# Side-chain changes in a minibinder against RlfB

The surface covered on the bacterial protein RlfB was made up of strands, loops and a short stretch of helix, and it carried many arginines and lysines. A helical minibinder of 90 residues was placed against it. Every structure and every effect on binding described here was predicted by computation, and none was measured.

Target sequence: MTLPPFLNLPDEAAYRAHFNANFVHAEVTTHHGIRVHFKEADFGHAFFESTQRNGVKDQFSADRSQRMDWILHTINDANADWYKGWIRRTKTYDSTRSVAVACGDFVVVLRFHARRDGQLAANFMTCYFADNSIGKIRQSPAWALEECRTALGV

Starting binder: MLIEEYAKRIEFKSAKEKDAFEKIADQAIAEVYKLYKEYGYDKKELEEYAEDRLDEMFDDLARESGISEEQIDKMYDVALELIEYVIKNL

In silico complex, binder last:
Amino acid sequence: MTLPPFLNLPDEAAYRAHFNANFVHAEVTTHHGIRVHFKEADFGHAFFESTQRNGVKDQFSADRSQRMDWILHTINDANADWYKGWIRRTKTYDSTRSVAVACGDFVVVLRFHARRDGQLAANFMTCYFADNSIGKIRQSPAWALEECRTALGV
Amino acid sequence: MLIEEYAKRIEFKSAKEKDAFEKIADQAIAEVYKLYKEYGYDKKELEEYAEDRLDEMFDDLARESGISEEQIDKMYDVALELIEYVIKNL
């Protein structure tokens, strides 16, 4: 499947409304059928950029926001590549945290957890166009669903 | 003050590096206080949040700057110690 067209909306408020309607307040799942939860606060992390290159995102980015619908495409594409997350605190790869889903150079980052009913679910953490850094992500160990389930006891 | 004390544990290679550390730490502290006071997070929830959130912000810094991964890891470790101390004293 090809990536969807860029989302072209007039301003930040319109992009925020789109995110809330189609991600925060919608039932979004991966191609495995895993529910992915989005929070309103994720907008200020995923669709803002750092004007001072200091890791603190302080300005709305239409460039990042135009790819918003690529999130759904990427997590639903059965051919997307899934990688374990690098955990900085432990310096190990993990099957439940910071999991990267890549479609070309576009990356969606997820954190998995076990719901009270025993089902696997995920939280959306962020997304970005990796460009020159995609090679580092693709060198990570492959993520596997059953490994993730075992780690969370589901 | 507190941030500056922890910053002394790091040998920064530029004023820009030091500024980035201090801004990330300040942002994380502000987020922790908000979650504690407004959303009722307990200390365990705050610690889990802080670990993931700092990892995210330092990953962003690494991608946006030329700071070495070794230095990013050092800055992360110190920032995490700082935030854990803040949480302990809530």
């Amino acid at each position: 499947m090809t990536l969807p067209p860029f989302l072209n909306l007039p301003d930040e408020a319109a992009y925020r409304a789109h995110f809330n309607a189609n991600f925060v307040h919608a039932e979004v799942t991966t191609h495995h059928g895993i529910r992915v939860h989005f929070k309103e606060a994720d907008f200020g992390h995923a669709f803002f950029e750092s004007t001072q290159r200091n890791g603190v995102k302080d300005q709305f980015s239409a460039d990042r926001s135009q790819r918003m619908d690529w999130i759904l495409h990427t997590i639903n594409d059965a051919n997307a590549d899934w990688y374990k997350g690098w955990i900085r605190r432990t310096k190990t790869y993990d099957s439940t945290r910071s999991v990267a889903v890549a479609c070309g150079d576009f990356v969606v980052v997820l954190r998995f957890h076990a719901r009270r009913d025993g089902q696997l679910a995920a939280n959306f953490m962020t997304c970005y166009f990796a460009d020159n850094s995609i090679g580092k992500i693709r060198q990570s160990p492959a993520w596997a669903l059953e490994e993730c389930r075992t780690a969370l006891g589901v | 003050m507190l941030i500056e004390e922890y910053a002394k544990r790091i040998e920064f290679k530029s004023a820009k590096e030091k500024d980035a550390f201090e801004k990330i730490a300040d942002q994380a502290i502000a987020e922790v206080y908000k979650l504690y006071k407004e959303y009722g997070y307990d200390k365990k929830e705050l610690e889990e949040y802080a670990e993931d959130r700092l990892d995210e912000m330092f990953d962003d810094l690494a991608r946006e700057s030329g700071i070495s991964e070794e230095q990013i890891d050092k800055m992360y470790d110190v920032a995490l110690e700082l935030i854990e101390y803040v949480i302990k004293n809530l």

At the outset, acidic side chains on binder helices 3 and 4 paired with target Lys57, Arg88, Arg89, Arg97 and Arg111, while helix 2 rested on target Asn54 and Gly55. Each design was built on the running best and compared with it.

## Helix 3 and its partners on helix 4

Design 1 combined p.Asp52Ile + p.Leu61Phe + p.Asp73Ala, and predicted affinity decreased. On helix 3, Asp52 had formed salt bridges with target Arg97 and Arg111, whereas isoleucine lay against target Met125. Phe61 kept the leucine's contact with target Asn54, but Ala73 on helix 4 gave up a salt bridge with target Arg88. Removing acids from a basic surface was a plausible cause, although no swap was isolated.

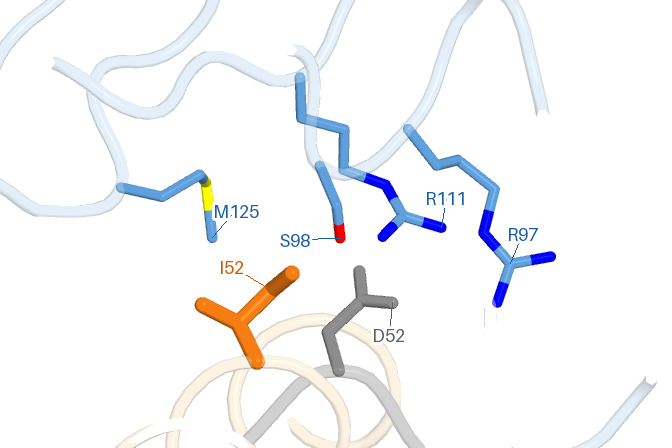
The p.Asp52Ile swap with target Arg97, Ser98, Arg111 and Met125, showing the old side chain in gray, the new in orange and target residues in blue. The close-ups each come from a single predicted structure, whose polar contacts are dashed; the discussion ignores those that don't recur across predictions.

In design 2, p.Met57Trp left predicted affinity essentially unchanged. The helix 3 methionine had only grazed target Gly55, while tryptophan lay against target His45 and hydrogen-bonded to it. Binder Ile24 lost its contact with Gly55, which may have offset the gain.

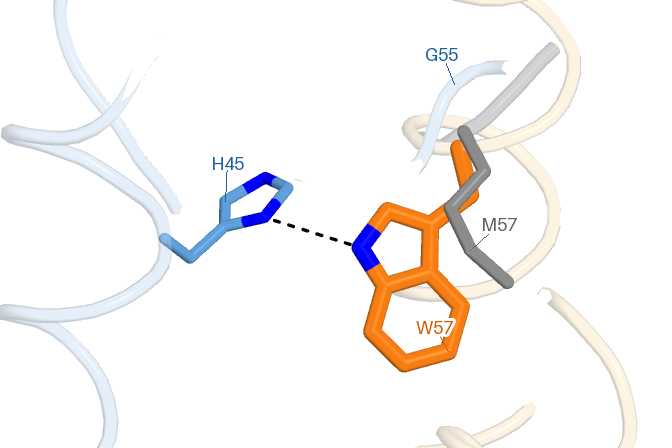
The p.Met57Trp swap beside target His45 and Gly55.

Design 3, p.Asp52Glu + p.Ile72Trp + p.Leu80Asp, was predicted to impair binding. Glu52 kept the charge but lost the salt bridges to target Arg97 and Arg111, instead hydrogen-bonding to target Ser98 and touching Met125. On helix 4, Trp72 made fuller contact with target Arg88, and Asp80 replaced packing against target Arg89 with a salt bridge. The shared losses in designs 1 and 3 suggested that position 52 needed aspartate's short reach as well as its charge, but the accompanying swaps left this uncertain.

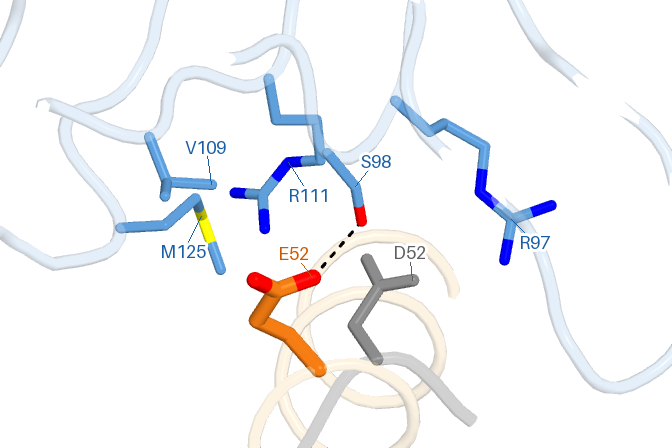
The p.Asp52Glu swap among target Arg97, Ser98, Val109, Arg111 and Met125.

With p.Glu51Asn, design 4 was expected to bind about as well as the running best. Glu51 on helix 3 had paired with target Arg89 and Arg97, and the shorter, neutral asparagine merely brushed Arg97. Those salt bridges apparently contributed little, perhaps because water competes well for exposed charges.

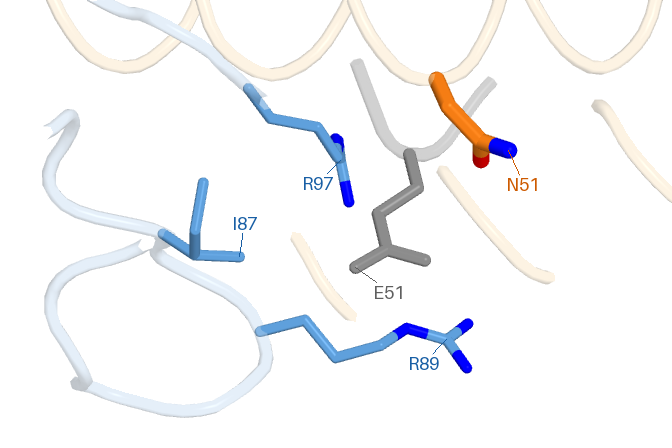
The p.Glu51Asn swap near target Ile87, Arg89 and Arg97.

Design 5 introduced p.Asp55Asn + p.Glu64Lys + p.Glu69Ser, with no appreciable effect on predicted affinity. Asn55 traded a salt bridge with target Arg88 for packing against it and hydrogen bonds to the backbone of target Trp86 and Arg88. Lys64, also on helix 3, lost the glutamate's contacts with target Arg53 and Gly55, and Ser69 on helix 4 released Arg88. The backbone bonds may have compensated for these losses.

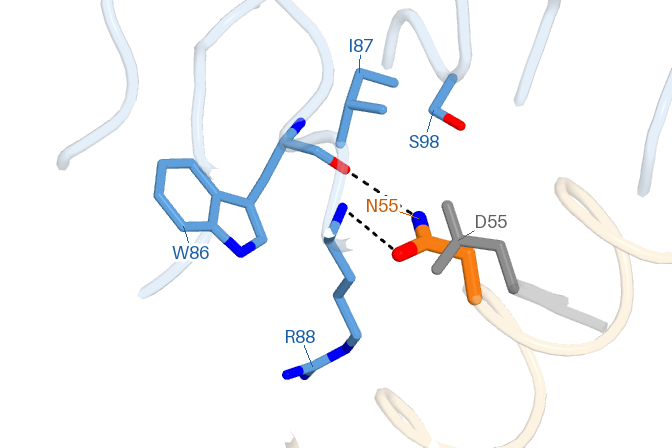
The p.Asp55Asn swap with target Trp86, Ile87, Arg88 and Ser98.

The charge reversal p.Glu51Arg in design 6 was predicted to be neutral for binding. It removed the salt bridges to target Arg89 and Arg97 and placed a like charge near Arg97. Together with design 4, this indicated that position 51 was more tolerant than its contacts implied.

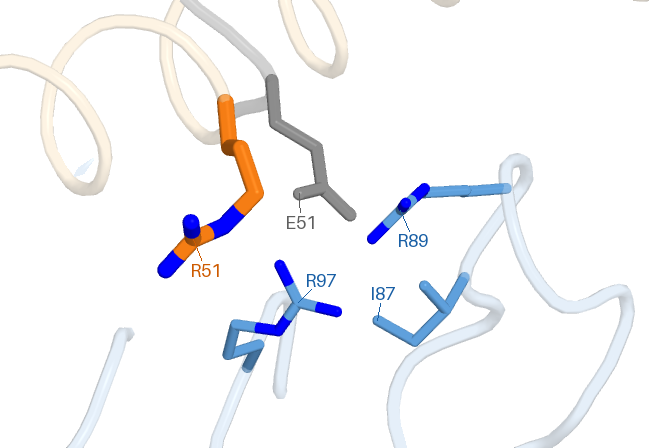
The p.Glu51Arg swap near target Ile87, Arg89 and Arg97.

## Helices 2 and 3 along the target loops

Design 7 carried p.Lys23Met, and predicted affinity held steady. The helix 2 lysine had skimmed target Gln52, Asn54 and Val56, and methionine stayed in loose contact with Asn54 and Val56. Binder Ile24 and Gln27 settled against Val56 without evident benefit.

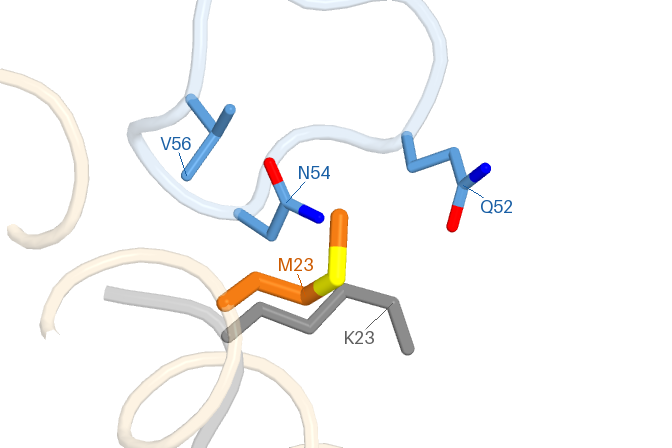
The p.Lys23Met swap beside target Gln52, Asn54 and Val56.

In design 8, p.Asp55Glu was expected neither to enhance nor to reduce affinity. The longer helix 3 side chain lay along target Arg88 and hydrogen-bonded to its backbone, replacing the salt bridge. As with asparagine in design 5, a backbone contact seemed an adequate substitute.

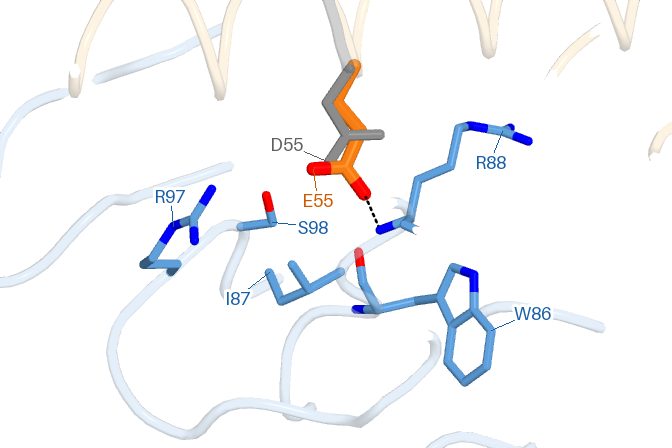
The p.Asp55Glu swap with target Trp86, Ile87, Arg88, Arg97 and Ser98.

For p.Lys16Ser, design 9, predicted binding stayed much the same. This helix 2 lysine had made only glancing contact with target Gln52, and serine made no lasting contact, so there was probably little to lose.

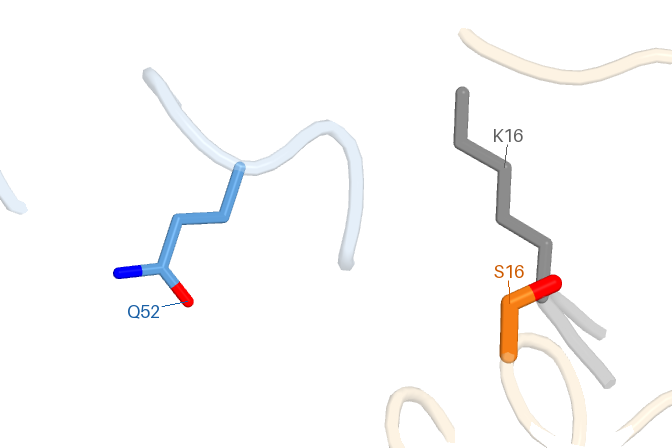
The p.Lys16Ser swap near target Gln52.

Design 10 introduced p.Tyr49Asp, and predicted affinity increased. Tyr49 on helix 3 had scarcely reached target His45, and aspartate had no stable partner, so its direct contacts did not explain the gain. Extra negative charge facing a basic surface may have helped, as may the removal of a bulky ring. This design became the running best.

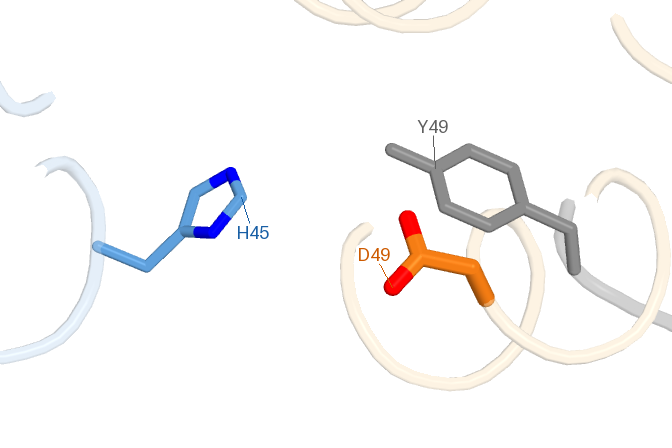
The p.Tyr49Asp swap near target His45.

## The middle and far end of helix 3

Design 11, p.Arg53Glu + p.Glu56Thr + p.Glu64Arg, was expected to reduce affinity. In the running best, binder Arg53 formed a salt bridge with target Asp42 and hydrogen-bonded to target His45 and the Met125 backbone. Glutamate retained only the His45 contacts. Thr56 lost a salt bridge with target Lys57 and packing against target Thr126, while Arg64 brought a like charge close to the target's own Arg53. Each swap plausibly worsened the charge match, but their effects could not be separated.

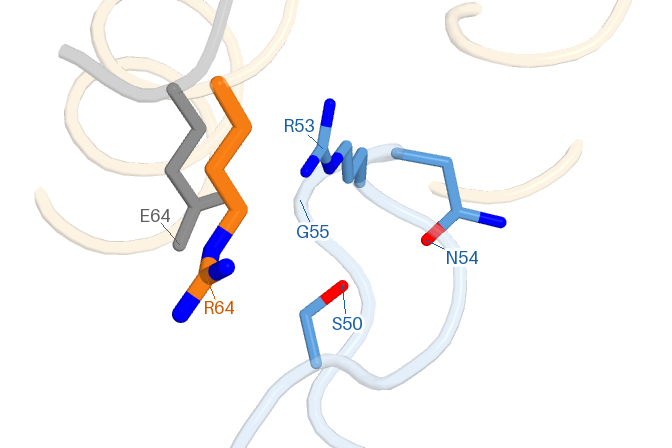
The p.Glu64Arg swap beside target Ser50, Arg53, Asn54 and Gly55.

Design 12 carried p.Arg53Tyr alone, and predicted affinity fell. Tyrosine only brushed target His45, and the bonds to target Asp42 and the Met125 backbone disappeared. A rigid, neutral ring seemed unable to replace arginine's long, charged hydrogen-bond donor.

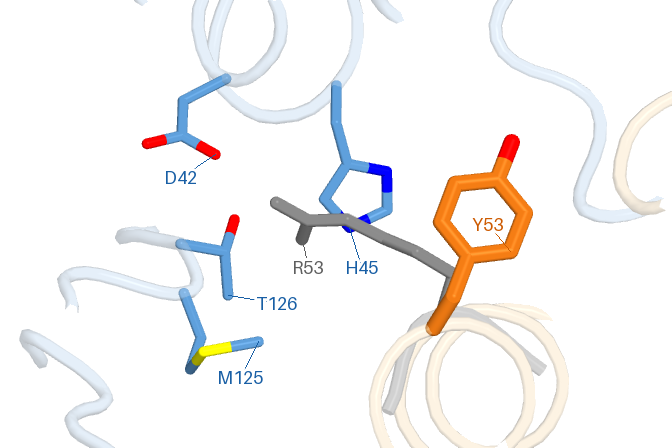
The p.Arg53Tyr swap among target Asp42, His45, Met125 and Thr126.

In design 13, p.Asp60Trp made little difference to predicted binding. Aspartate had paired with target Lys57, whereas tryptophan spread across the target loop at Ser50, Arg53, Asn54 and Gly55. The broader packing may simply have balanced the lost salt bridge and the loss of neighboring contacts made by binder Asp55 and Glu64.

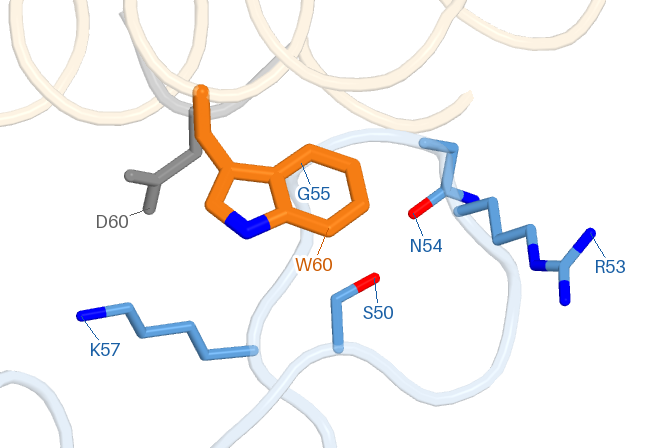
The p.Asp60Trp swap with target Ser50, Arg53, Asn54, Gly55 and Lys57.

The swap p.Arg53Met, design 14, was predicted to impair binding. Methionine is long and flexible like arginine, yet it kept none of the contacts with target Asp42, His45 or Met125. With the glutamate and tyrosine variants, this pointed to the positively charged guanidinium group as the useful feature.

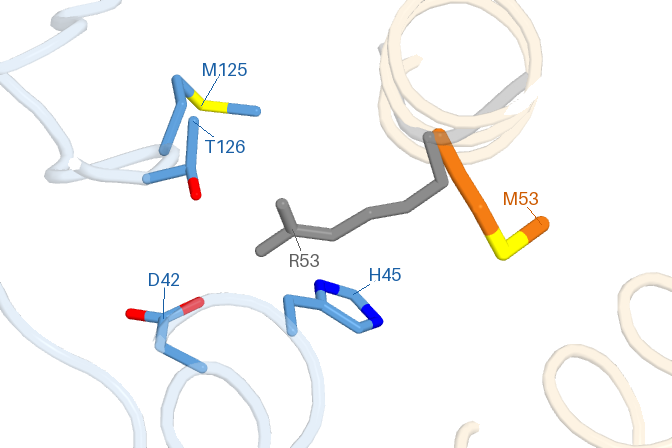
The p.Arg53Met swap among target Asp42, His45, Met125 and Thr126.

## The flanks of the interface

In design 15, p.Lys34Glu was expected to enhance affinity. The helix 2 lysine had no persistent target contact, and glutamate only grazed target Ala41. These contacts did not account for the result, although a more negative binder may have suited the basic surface at longer range. The swap joined Asp49 in the running best.

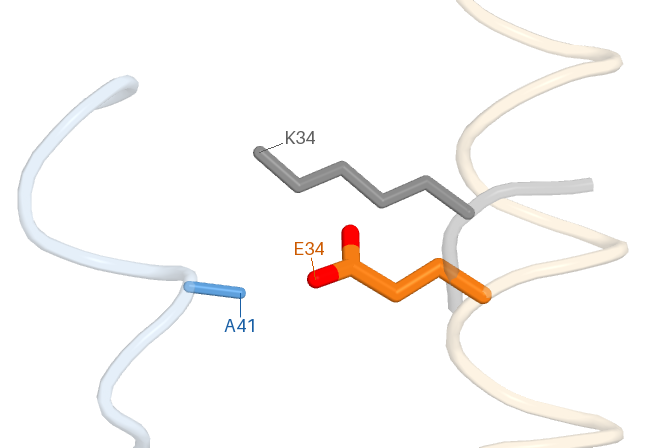
The p.Lys34Glu swap near target Ala41.

Design 16 combined p.Tyr41Asp + p.Glu56Gln + p.Ile72Val and was predicted to improve binding. Tyr41, in a binder loop, had lightly touched target Lys39, while aspartate had no regular partner. Gln56 on helix 3 stayed against target Thr126 but lost the salt bridge with target Lys57, and Val72 on helix 4 remained marginal to target Arg88. Elsewhere, binder Ile24 and Gln27 gained contact with target Val56, and Glu38 with target Lys39, while binder Arg53 let go of target Met125. Closer packing of helix 2 may have contributed, but no single swap could be credited. All three were retained.

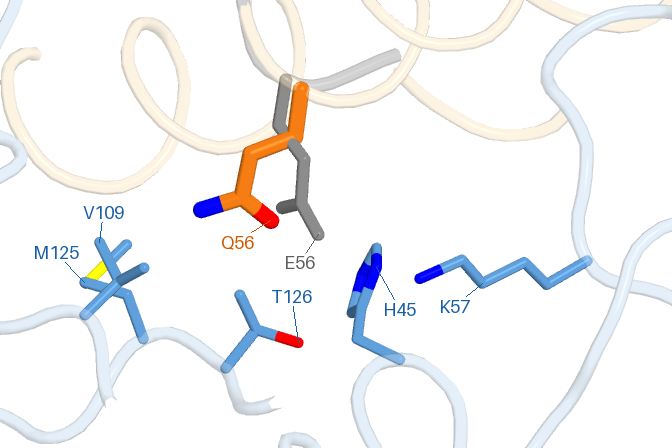
The p.Glu56Gln swap with target His45, Lys57, Val109, Met125 and Thr126.

## The interface as a whole

Design 16 was the best overall, differing from the start by p.Lys34Glu + p.Tyr41Asp + p.Tyr49Asp + p.Glu56Gln + p.Ile72Val. Its predicted binding was far better than that of the starting binder, and its interface was modelled with confidence.

Final binder: MLIEEYAKRIEFKSAKEKDAFEKIADQAIAEVYELYKEYGDDKKELEEDAEDRLDQMFDDLARESGISEEQVDKMYDVALELIEYVIKNL

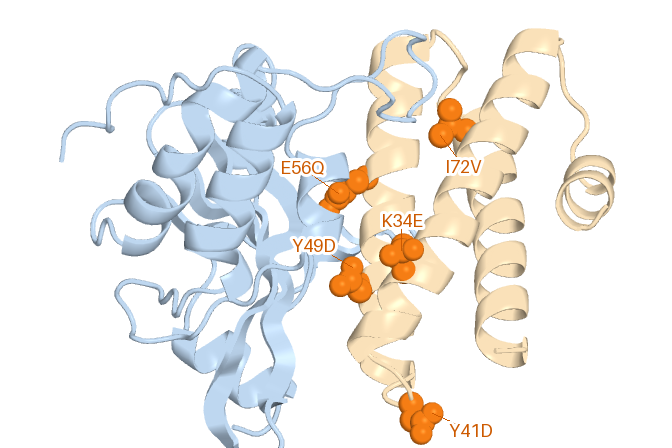
The final complex, with the target in pale blue, the binder in pale orange and the side chains that differ from the start as orange spheres.

The predictions favored a largely acidic binder face. In the final model, binder Glu45, Glu48 and Asp49 paired with target Arg111, and Asp49, initially without a partner, also reached target Lys39. Binder Asp52 held target Arg97, while Asp59, Glu69 and Asp73 gathered around target Arg88. Binder Phe58, Tyr76 and Leu80 supplied nonpolar packing along target Arg88 and Arg89, and Ile24 and Gln27 covered target Val56. Many of these positions were never varied alone, so their individual worth remained unknown.

The clearest preference was for a basic residue within that acidic face, arginine at binder position 53, opposite target Asp42. The predictions also favored aspartate at 49, glutamate at 34 and, less certainly, aspartate at 52. Positions 16, 23, 51, 55, 57 and 60 tolerated the swaps tried, and the extra contacts made by tryptophan brought no predicted advantage. The changes to avoid were replacing binder Arg53 and, more tentatively, breaking the pairing of binder Asp52 with the target's arginines.